Tuning an antibody Fv against a cyanobacterial protein

The target is a predicted nucleic-acid-binding protein (annotated "termination") from Cyanophyceae, possibly a single domain: MRIVRVYPEQKVSLDQGMGRSAYICPQAQCLNLAQKKKRLPRALKTDIPLEIYERLWQKLEYQEKMDK

The starting Fv: VH: QVQLQQSGGGLVQPGGSMKIFCAASGFPGGLPRMDWVRQSPEKGLEWVAEINNYTPTPETYYAESVKGRFTITRDDSKSRMSLQMNSLRAEDTGIYYCSGLHRGLFYWGQGTTVTVSS VL: DIQLTQTPLSLPVSLGDQASISCRSSQSVANNKGVTFLHWYLQKPGQSPKLLIYKVSNRVSGVPDRFSGSGSGTDFTLKISSVEAEDLGVYFCSQDYDLMTFGGGTKLEIK

In silico complex, binder last:
Amino acid sequence: MRIVRVYPEQKVSLDQGMGRSAYICPQAQCLNLAQKKKRLPRALKTDIPLEIYERLWQKLEYQEKMDK
Amino acid sequence: QVQLQQSGGGLVQPGGSMKIFCAASGFPGGLPRMDWVRQSPEKGLEWVAEINNYTPTPETYYAESVKGRFTITRDDSKSRMSLQMNSLRAEDTGIYYCSGLHRGLFYWGQGTTVTVSS
Amino acid sequence: DIQLTQTPLSLPVSLGDQASISCRSSQSVANNKGVTFLHWYLQKPGQSPKLLIYKVSNRVSGVPDRFSGSGSGTDFTLKISSVEAEDLGVYFCSQDYDLMTFGGGTKLEIK
Repeated sequence: MRIVRVYPEQKVSLDQGMGRSAYICPQAQCLNLAQKKKRLPRALKTDIPLEIYERLWQKLEYQEKMDK
Repeated sequence: QVQLQQSGGGLVQPGGSMKIFCAASGFPGGLPRMDWVRQSPEKGLEWVAEINNYTPTPETYYAESVKGRFTITRDDSKSRMSLQMNSLRAEDTGIYYCSGLHRGLFYWGQGTTVTVSS
Repeated sequence: DIQLTQTPLSLPVSLGDQASISCRSSQSVANNKGVTFLHWYLQKPGQSPKLLIYKVSNRVSGVPDRFSGSGSGTDFTLKISSVEAEDLGVYFCSQDYDLMTFGGGTKLEIK
């Protein structure tokens, strides 16, 4: 899963936009660990809106259901 | 804190209608994927319906036993899910729980009793 | 629909005993990436079900280490290493790989 701080607006978005990017493996463990260790704020050098974490969880849960 | 608070329920005659509600609080991203599950002595825990949080249009799914009679809806502005139950039957009697999926965990409301009896 | 069969239906124990509860599914509940959608709940008298373990073996935060889940394929087990009085109630397995279903329950009770 790709997370980006979009230039020039400096807002955080999923998969889309140009700018500083971070990647999280598409597994619940990876997302849990990234949140606990604050990997996204460190990698993107910005605060991460709670909405972004909720969208990442929704995307993960959707993918798990599609991987049938 | 994530919480689900249920309201509605009570006694209704066969063929009647009832609406029950589930209000969500403490969910940072708003109302998540939601399910209704009912419990009776005869059938135990029985899934009833799901509404997901997909955009632009949430999807709904129903147990075969309730299709065409029950309608699950969500109101994201109120963080509330509803179940409209029509053409009620005695076998619909039970405790109705709402459940929400948040960060891989299922949270449950306190339950509300629906009794369908003459 | 995926049926879940729990055994035993009733499990009388003494405090401090180990308890073991089985759940068998009628078909696989794992996706093509190995994510297995099998969960365990405890329902105490007069309460709603509470999630204990999700995706086979993951304890919910606050669930004591004496609870463990295991299994693969169609066979799953919940173990309690040393039963305490607060563990009494009915345990359910559940799957949401397909349309959500539940096991019939196992009543854990002190003899």

The site is a mostly helical stretch of the target, with acidic E54, E61, E64 and D67, aromatic W57 and Y62, and basic K65 and K68. Antibody residues are marked HC or LC, numbered sequentially along each chain; unmarked residues are the target's. All structures and binding changes here are computed, and none has been checked by measurement. Each mutant is made from, and compared with, the best design so far, called the working design.

1. LC N31D + LC F37M. The asparagine hydrogen-bonds to the E64 backbone and touches D67; the phenylalanine rests against E64. Our model suggests that this pair severely hinders recognition. No reliable complex emerges, perhaps because a new carboxylate faces an acidic patch.

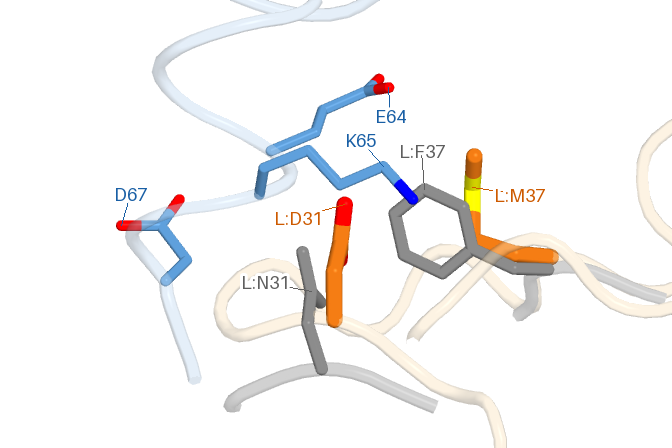
LC N31D + LC F37M overlaid on the earlier pose near E64, K65 and D67, with old side chains gray, new ones orange and target residues blue. The close-ups each come from a single predicted structure, whose polar contacts are dashed; the text follows the consensus of the predictions, so the two can differ.

2. HC N53S + HC G104F. The asparagine grazes Q58, and the glycine backbone hydrogen-bonds to E61. The pair is expected to improve binding, and both mutations are kept. The serine still only grazes Q58, but the phenylalanine lies against A28, W57, L60, E61 and E64, and HC Y54 gains a hydrogen bond to E61. Added nonpolar burial is the likeliest benefit, though it isn't tested alone.

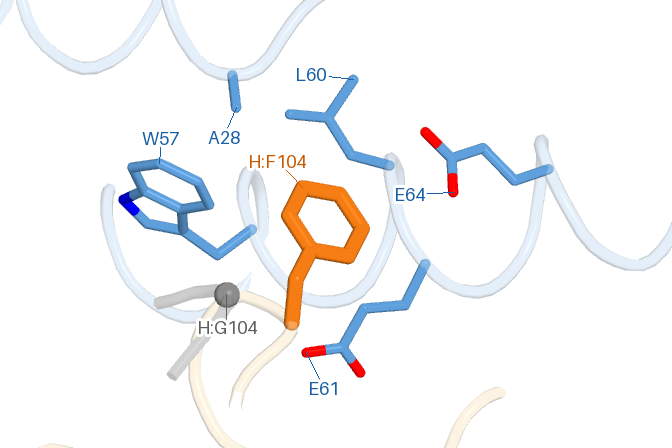
HC G104F with A28, W57, L60, E61 and E64.

3. HC R103S + LC N32D. The arginine salt-bridges E54, leans on W57 and hydrogen-bonds to E61 through its backbone. The asparagine pairs backbones with D67 and touches K68. We'd expect binding to be much weaker than the working design's. The Fv finds no clear placement, plausibly from losing a salt bridge while adding an acid beside D67.

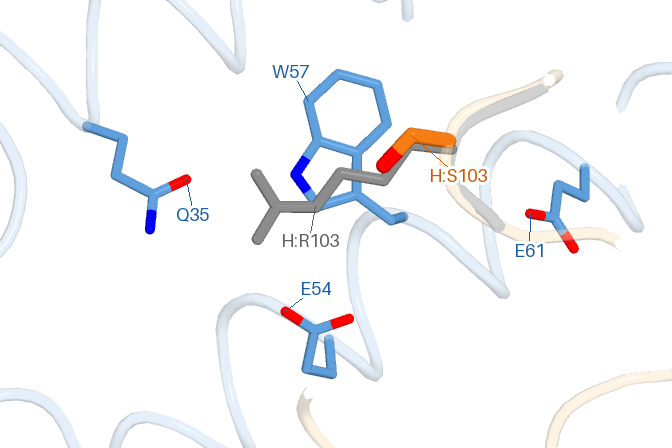
HC R103S overlaid on the earlier pose near E54, W57 and E61.

4. HC R103D + HC F104Y. These replace the E54 salt-bridge partner and the ring covering W57 and L60. The binding outlook is likely very negative. The pose is uncertain; aspartate probably repels E54, and tyrosine can't be judged separately.

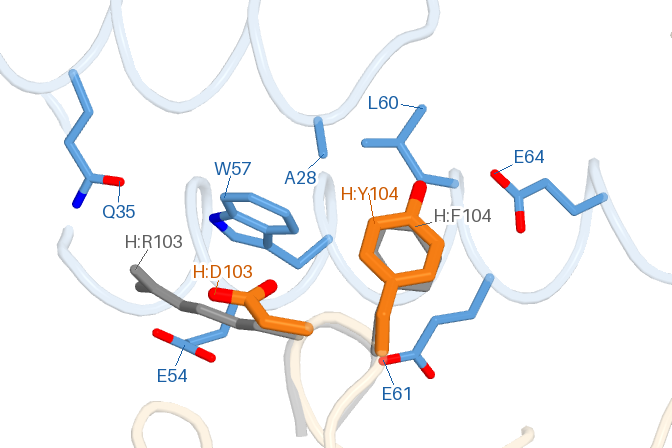
HC R103D + HC F104Y overlaid on the earlier pose near E54, W57 and L60.

5. HC R103N + LC D98E. The arginine holds E54 and W57, while the aspartate only brushes K65 and K68. One would expect this mutant to bind far more weakly. There is no dependable pose, but the LC mutation is conservative, so suspicion falls on losing arginine's charge and reach.

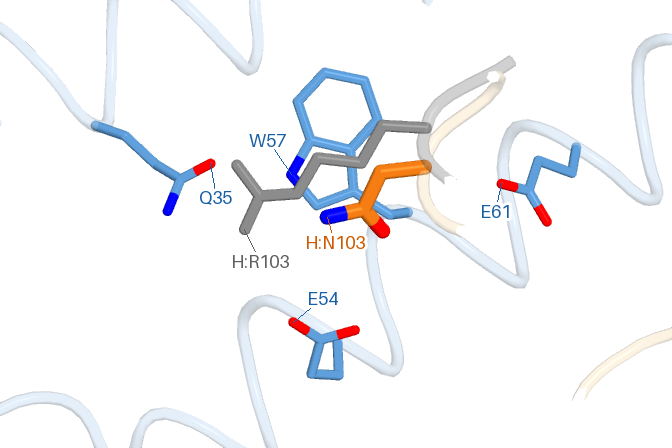
HC R103N with Q35, E54, W57 and E61.

6. HC P32G + LC D96H. The proline skims Q58; the aspartate makes a salt bridge and a backbone hydrogen bond with K65. Our model suggests that the pair enhances recognition, so both carry forward. The histidine has no stable contact here, but the HC G30 backbone now bonds to Q58, HC T55 meets Y62, and HC R33 no longer sits near K65. Loop adjustment and reduced repulsion may outweigh the lost bridge.

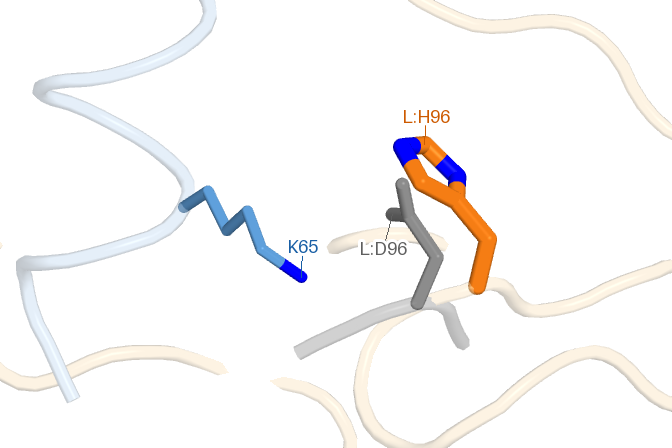
LC D96H with K65.

7. HC R103F + LC Y97S. The arginine bridges to E54, and the tyrosine contacts K68, including through a backbone hydrogen bond. These mutations are expected to weaken binding. Phenylalanine settles against Y53, E54 and W57, while serine gives up K68 and hardly reaches K65. Aromatic packing apparently can't cover the combined losses.

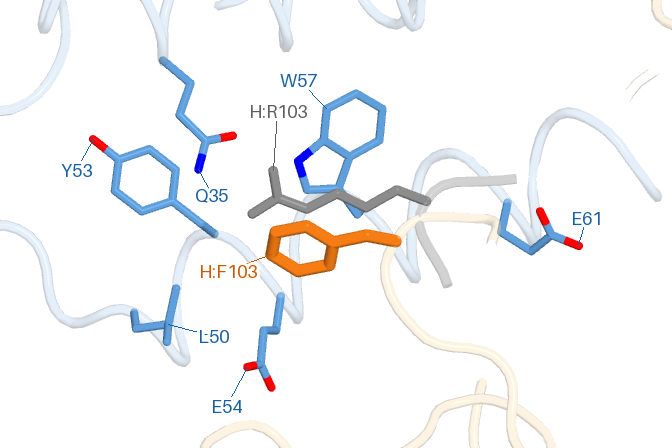
HC R103F with Y53, E54 and W57.

8. HC G32A + HC R103F. The glycine lightly touches Q58, and the arginine pairs with E54. We'd expect much weaker binding than the working design's. Alanine meets Q58 and phenylalanine covers E54 and W57, but both the salt bridge and the HC H102 hydrogen bond to E54 disappear. Taking these partners from E54 is probably costly, despite a new bond from the HC G29 backbone.

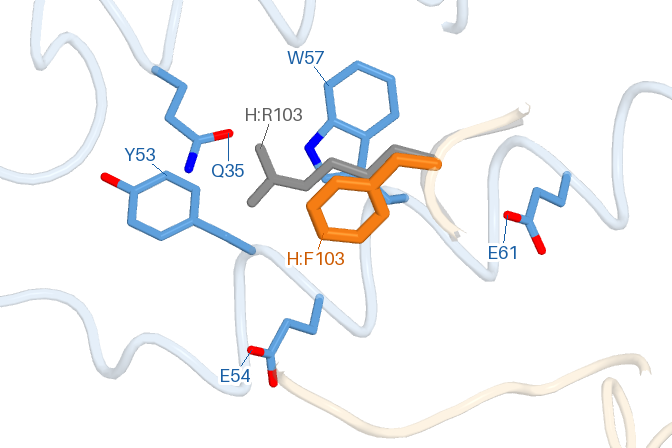
HC R103F with Y53, E54, W57 and E61.

9. HC N52Y + HC R103D. The asparagine just reaches K65, while the arginine engages E54 and W57. The predicted outlook for binding is strongly negative. No convincing complex forms; charge reversal beside E54 could explain that, though the bulky tyrosine may contribute.

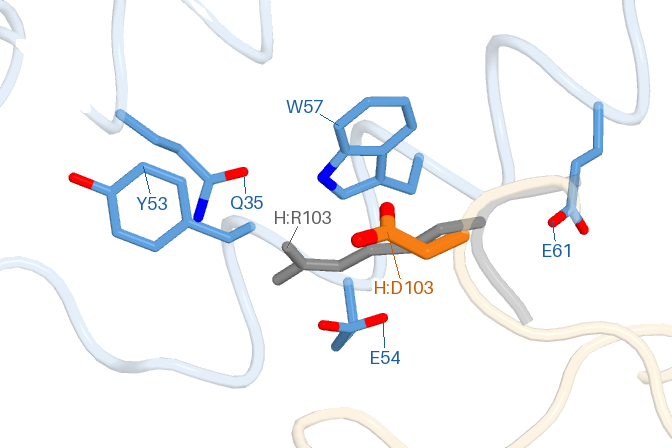
HC R103D overlaid on the earlier pose near E54 and W57.

10. HC R103D + LC K55G. The old residues form salt bridges with E54 and E64, respectively. One would expect this mutant to bind much more weakly. Its placement is unresolved, consistent with removing positive partners from separate parts of an acidic helix.

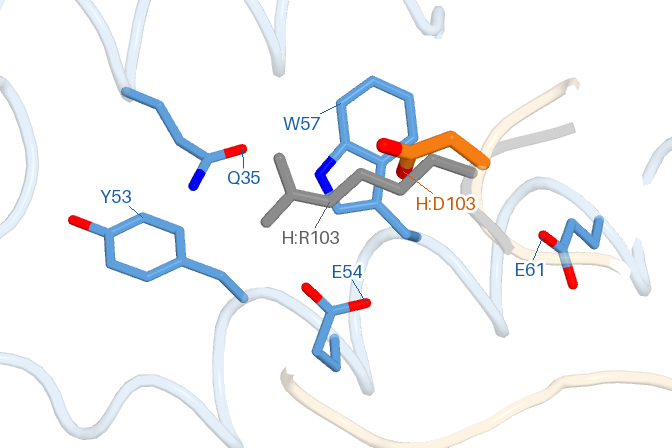
HC R103D overlaid on the earlier pose near E54, W57 and E61.

11. HC G32E + HC R103L. The glycine sits at the edge of Q58, and the arginine spans E54 and W57. Our model suggests that the pair greatly hinders recognition. It yields no trustworthy pose. Leucine can't pair with E54, and glutamate may add repulsion.

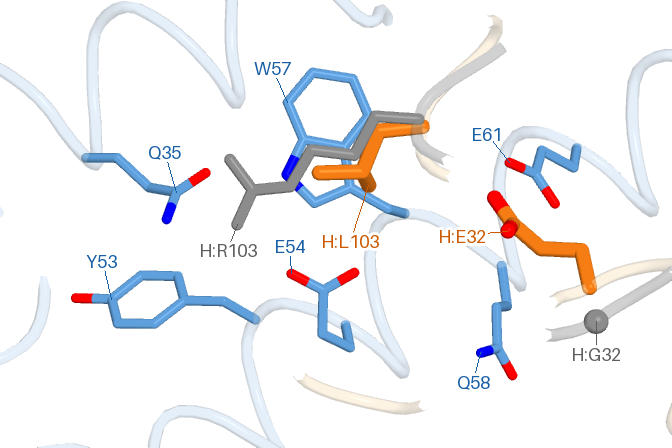
HC G32E + HC R103L overlaid on the earlier pose near E54, W57 and Q58.

12. HC G32A + HC F104G. The glycine grazes Q58; the phenylalanine covers W57, L60, E61 and E64. The pair is expected to weaken binding. The new glycine scarcely reaches W57 and E61, and although alanine contacts Q58, the HC G30 bond to Q58 is lost. Both reduced burial and a disturbed loop may matter.

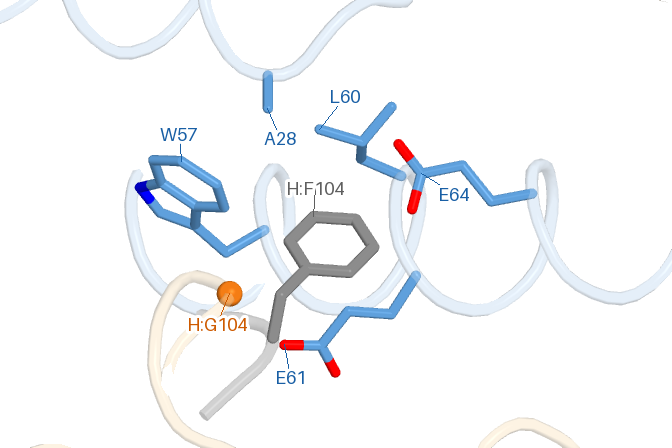
HC F104G with W57, L60, E61 and E64.

13. HC E50L + HC L101S. The glutamate brushes K65, and the leucine rests on E61. For this mutant, we'd expect far weaker binding. The new leucine makes no lasting contact. Serine hydrogen-bonds to E61, but HC Y54 loses its hold there, so the new bond may be a poor trade for the old packing.

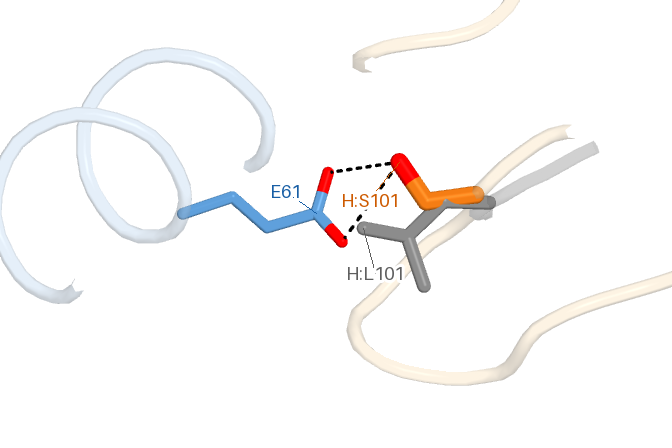
HC L101S with E61.

14. HC G30L + LC A30V. The glycine backbone hydrogen-bonds to Q58, and the alanine has no persistent target contact. The binding outlook is likely positive, and both join the working design. Leucine keeps the backbone bond, and valine stays off the target. Elsewhere, HC E59 gains a salt bridge with K65 and HC P28 regains E54, although HC R33 approaches the like-charged K68. The mutated residues' own contacts don't explain the gain, which may be indirect.

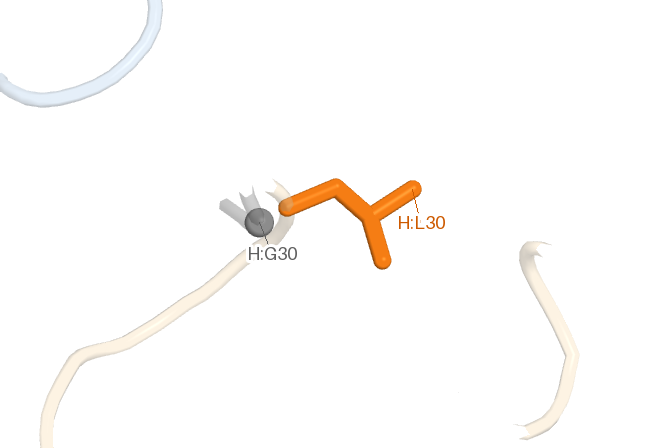
HC G30L, with no target residue close enough to draw.

15. HC G32A + HC R103D. The glycine skims Q58; the arginine now hydrogen-bonds to Q35 as well as engaging E54, W57 and E61. One would expect much looser binding. No pose is well supported, again suggesting repulsion between aspartate and E54.

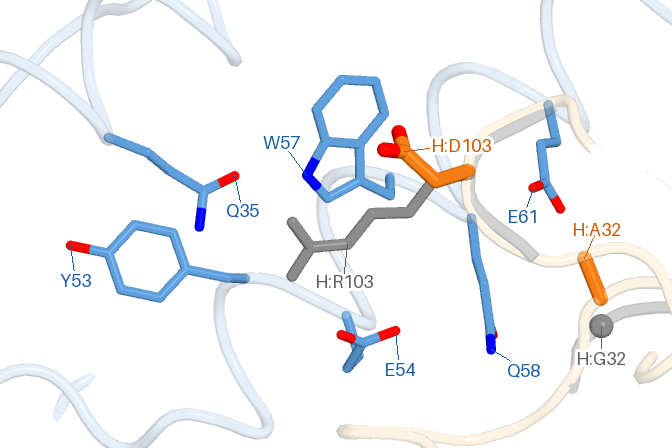
HC G32A + HC R103D overlaid on the earlier pose near Q35, E54, W57 and Q58.

16. HC P28R + HC F104N. The proline lies against L50 and E54, and the phenylalanine against W57, L60, E61 and E64. Our model suggests that these mutations hinder recognition. Arginine retains only L50, asparagine merely brushes A28 and W57, and the HC E59 bridge to K65 is lost. A small polar side chain seems a poor substitute for the ring.

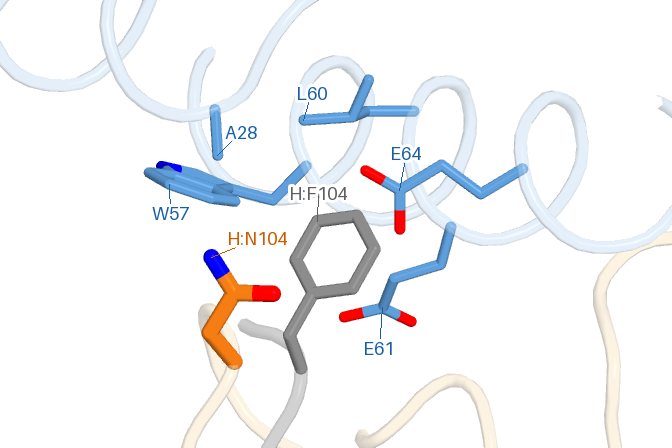
HC F104N with A28, W57, L60, E61 and E64.

17. HC G32Q + LC N32W. The glycine is marginally in contact with Q58, while the asparagine nestles against D67 and hydrogen-bonds to its backbone. The pair is expected to weaken binding sharply. Without a credible pose, crowding and lost hydrogen bonding are only plausible explanations.

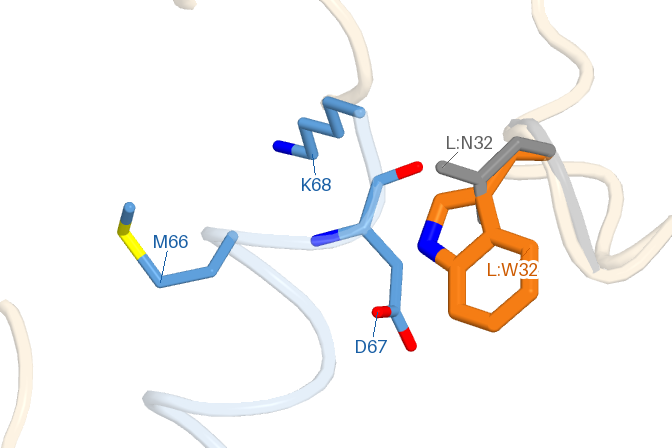
LC N32W overlaid on the earlier pose near M66, D67 and K68.

The best design overall is mutant 14, predicted to bind far better than the start and with a confidently modelled interface. It carries HC G30L + HC P32G + HC N53S + HC G104F + LC A30V + LC D96H.

Its sequence: VH: QVQLQQSGGGLVQPGGSMKIFCAASGFPGLLGRMDWVRQSPEKGLEWVAEINSYTPTPETYYAESVKGRFTITRDDSKSRMSLQMNSLRAEDTGIYYCSGLHRFLFYWGQGTTVTVSS VL: DIQLTQTPLSLPVSLGDQASISCRSSQSVVNNKGVTFLHWYLQKPGQSPKLLIYKVSNRVSGVPDRFSGSGSGTDFTLKISSVEAEDLGVYFCSQHYDLMTFGGGTKLEIK

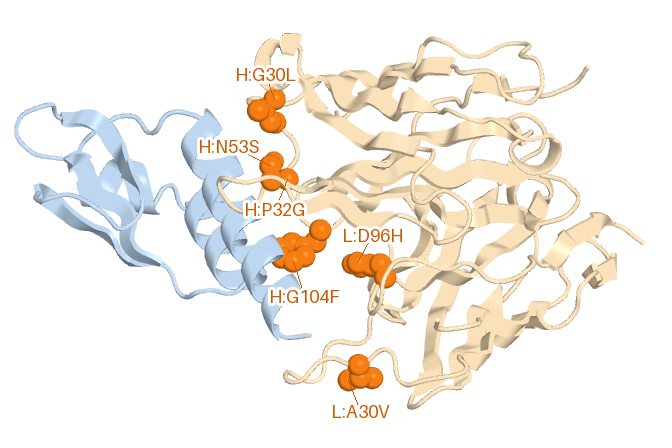
The final complex, with the target pale blue, the binder pale orange and side chains that differ from the start as orange spheres.

So what does this target want? Mutations come in pairs here, so preferences at single positions are inferences. The predictions most consistently favor arginine at HC 103, pairing with E54 while lying on W57, and phenylalanine at HC 104, covering W57, L60, E61 and E64. Beside them, they favor keeping nonpolar HC L101 and aromatic HC Y54 around E61. Glycine at HC 32 seems to suit the loop that presents the HC 30 backbone to Q58.

On the light chain, the favored design keeps positive LC K55 and LC K33 opposite E64 and D67, neutral amides at LC N31 and LC N32 along D67, and aromatic LC F37 and LC Y97 against K68. The predictions argue against adding acids near the target's acidic residues, shrinking HC 101 or HC 104, enlarging position 32 of either chain, or replacing HC R103, even with a residue that packs well.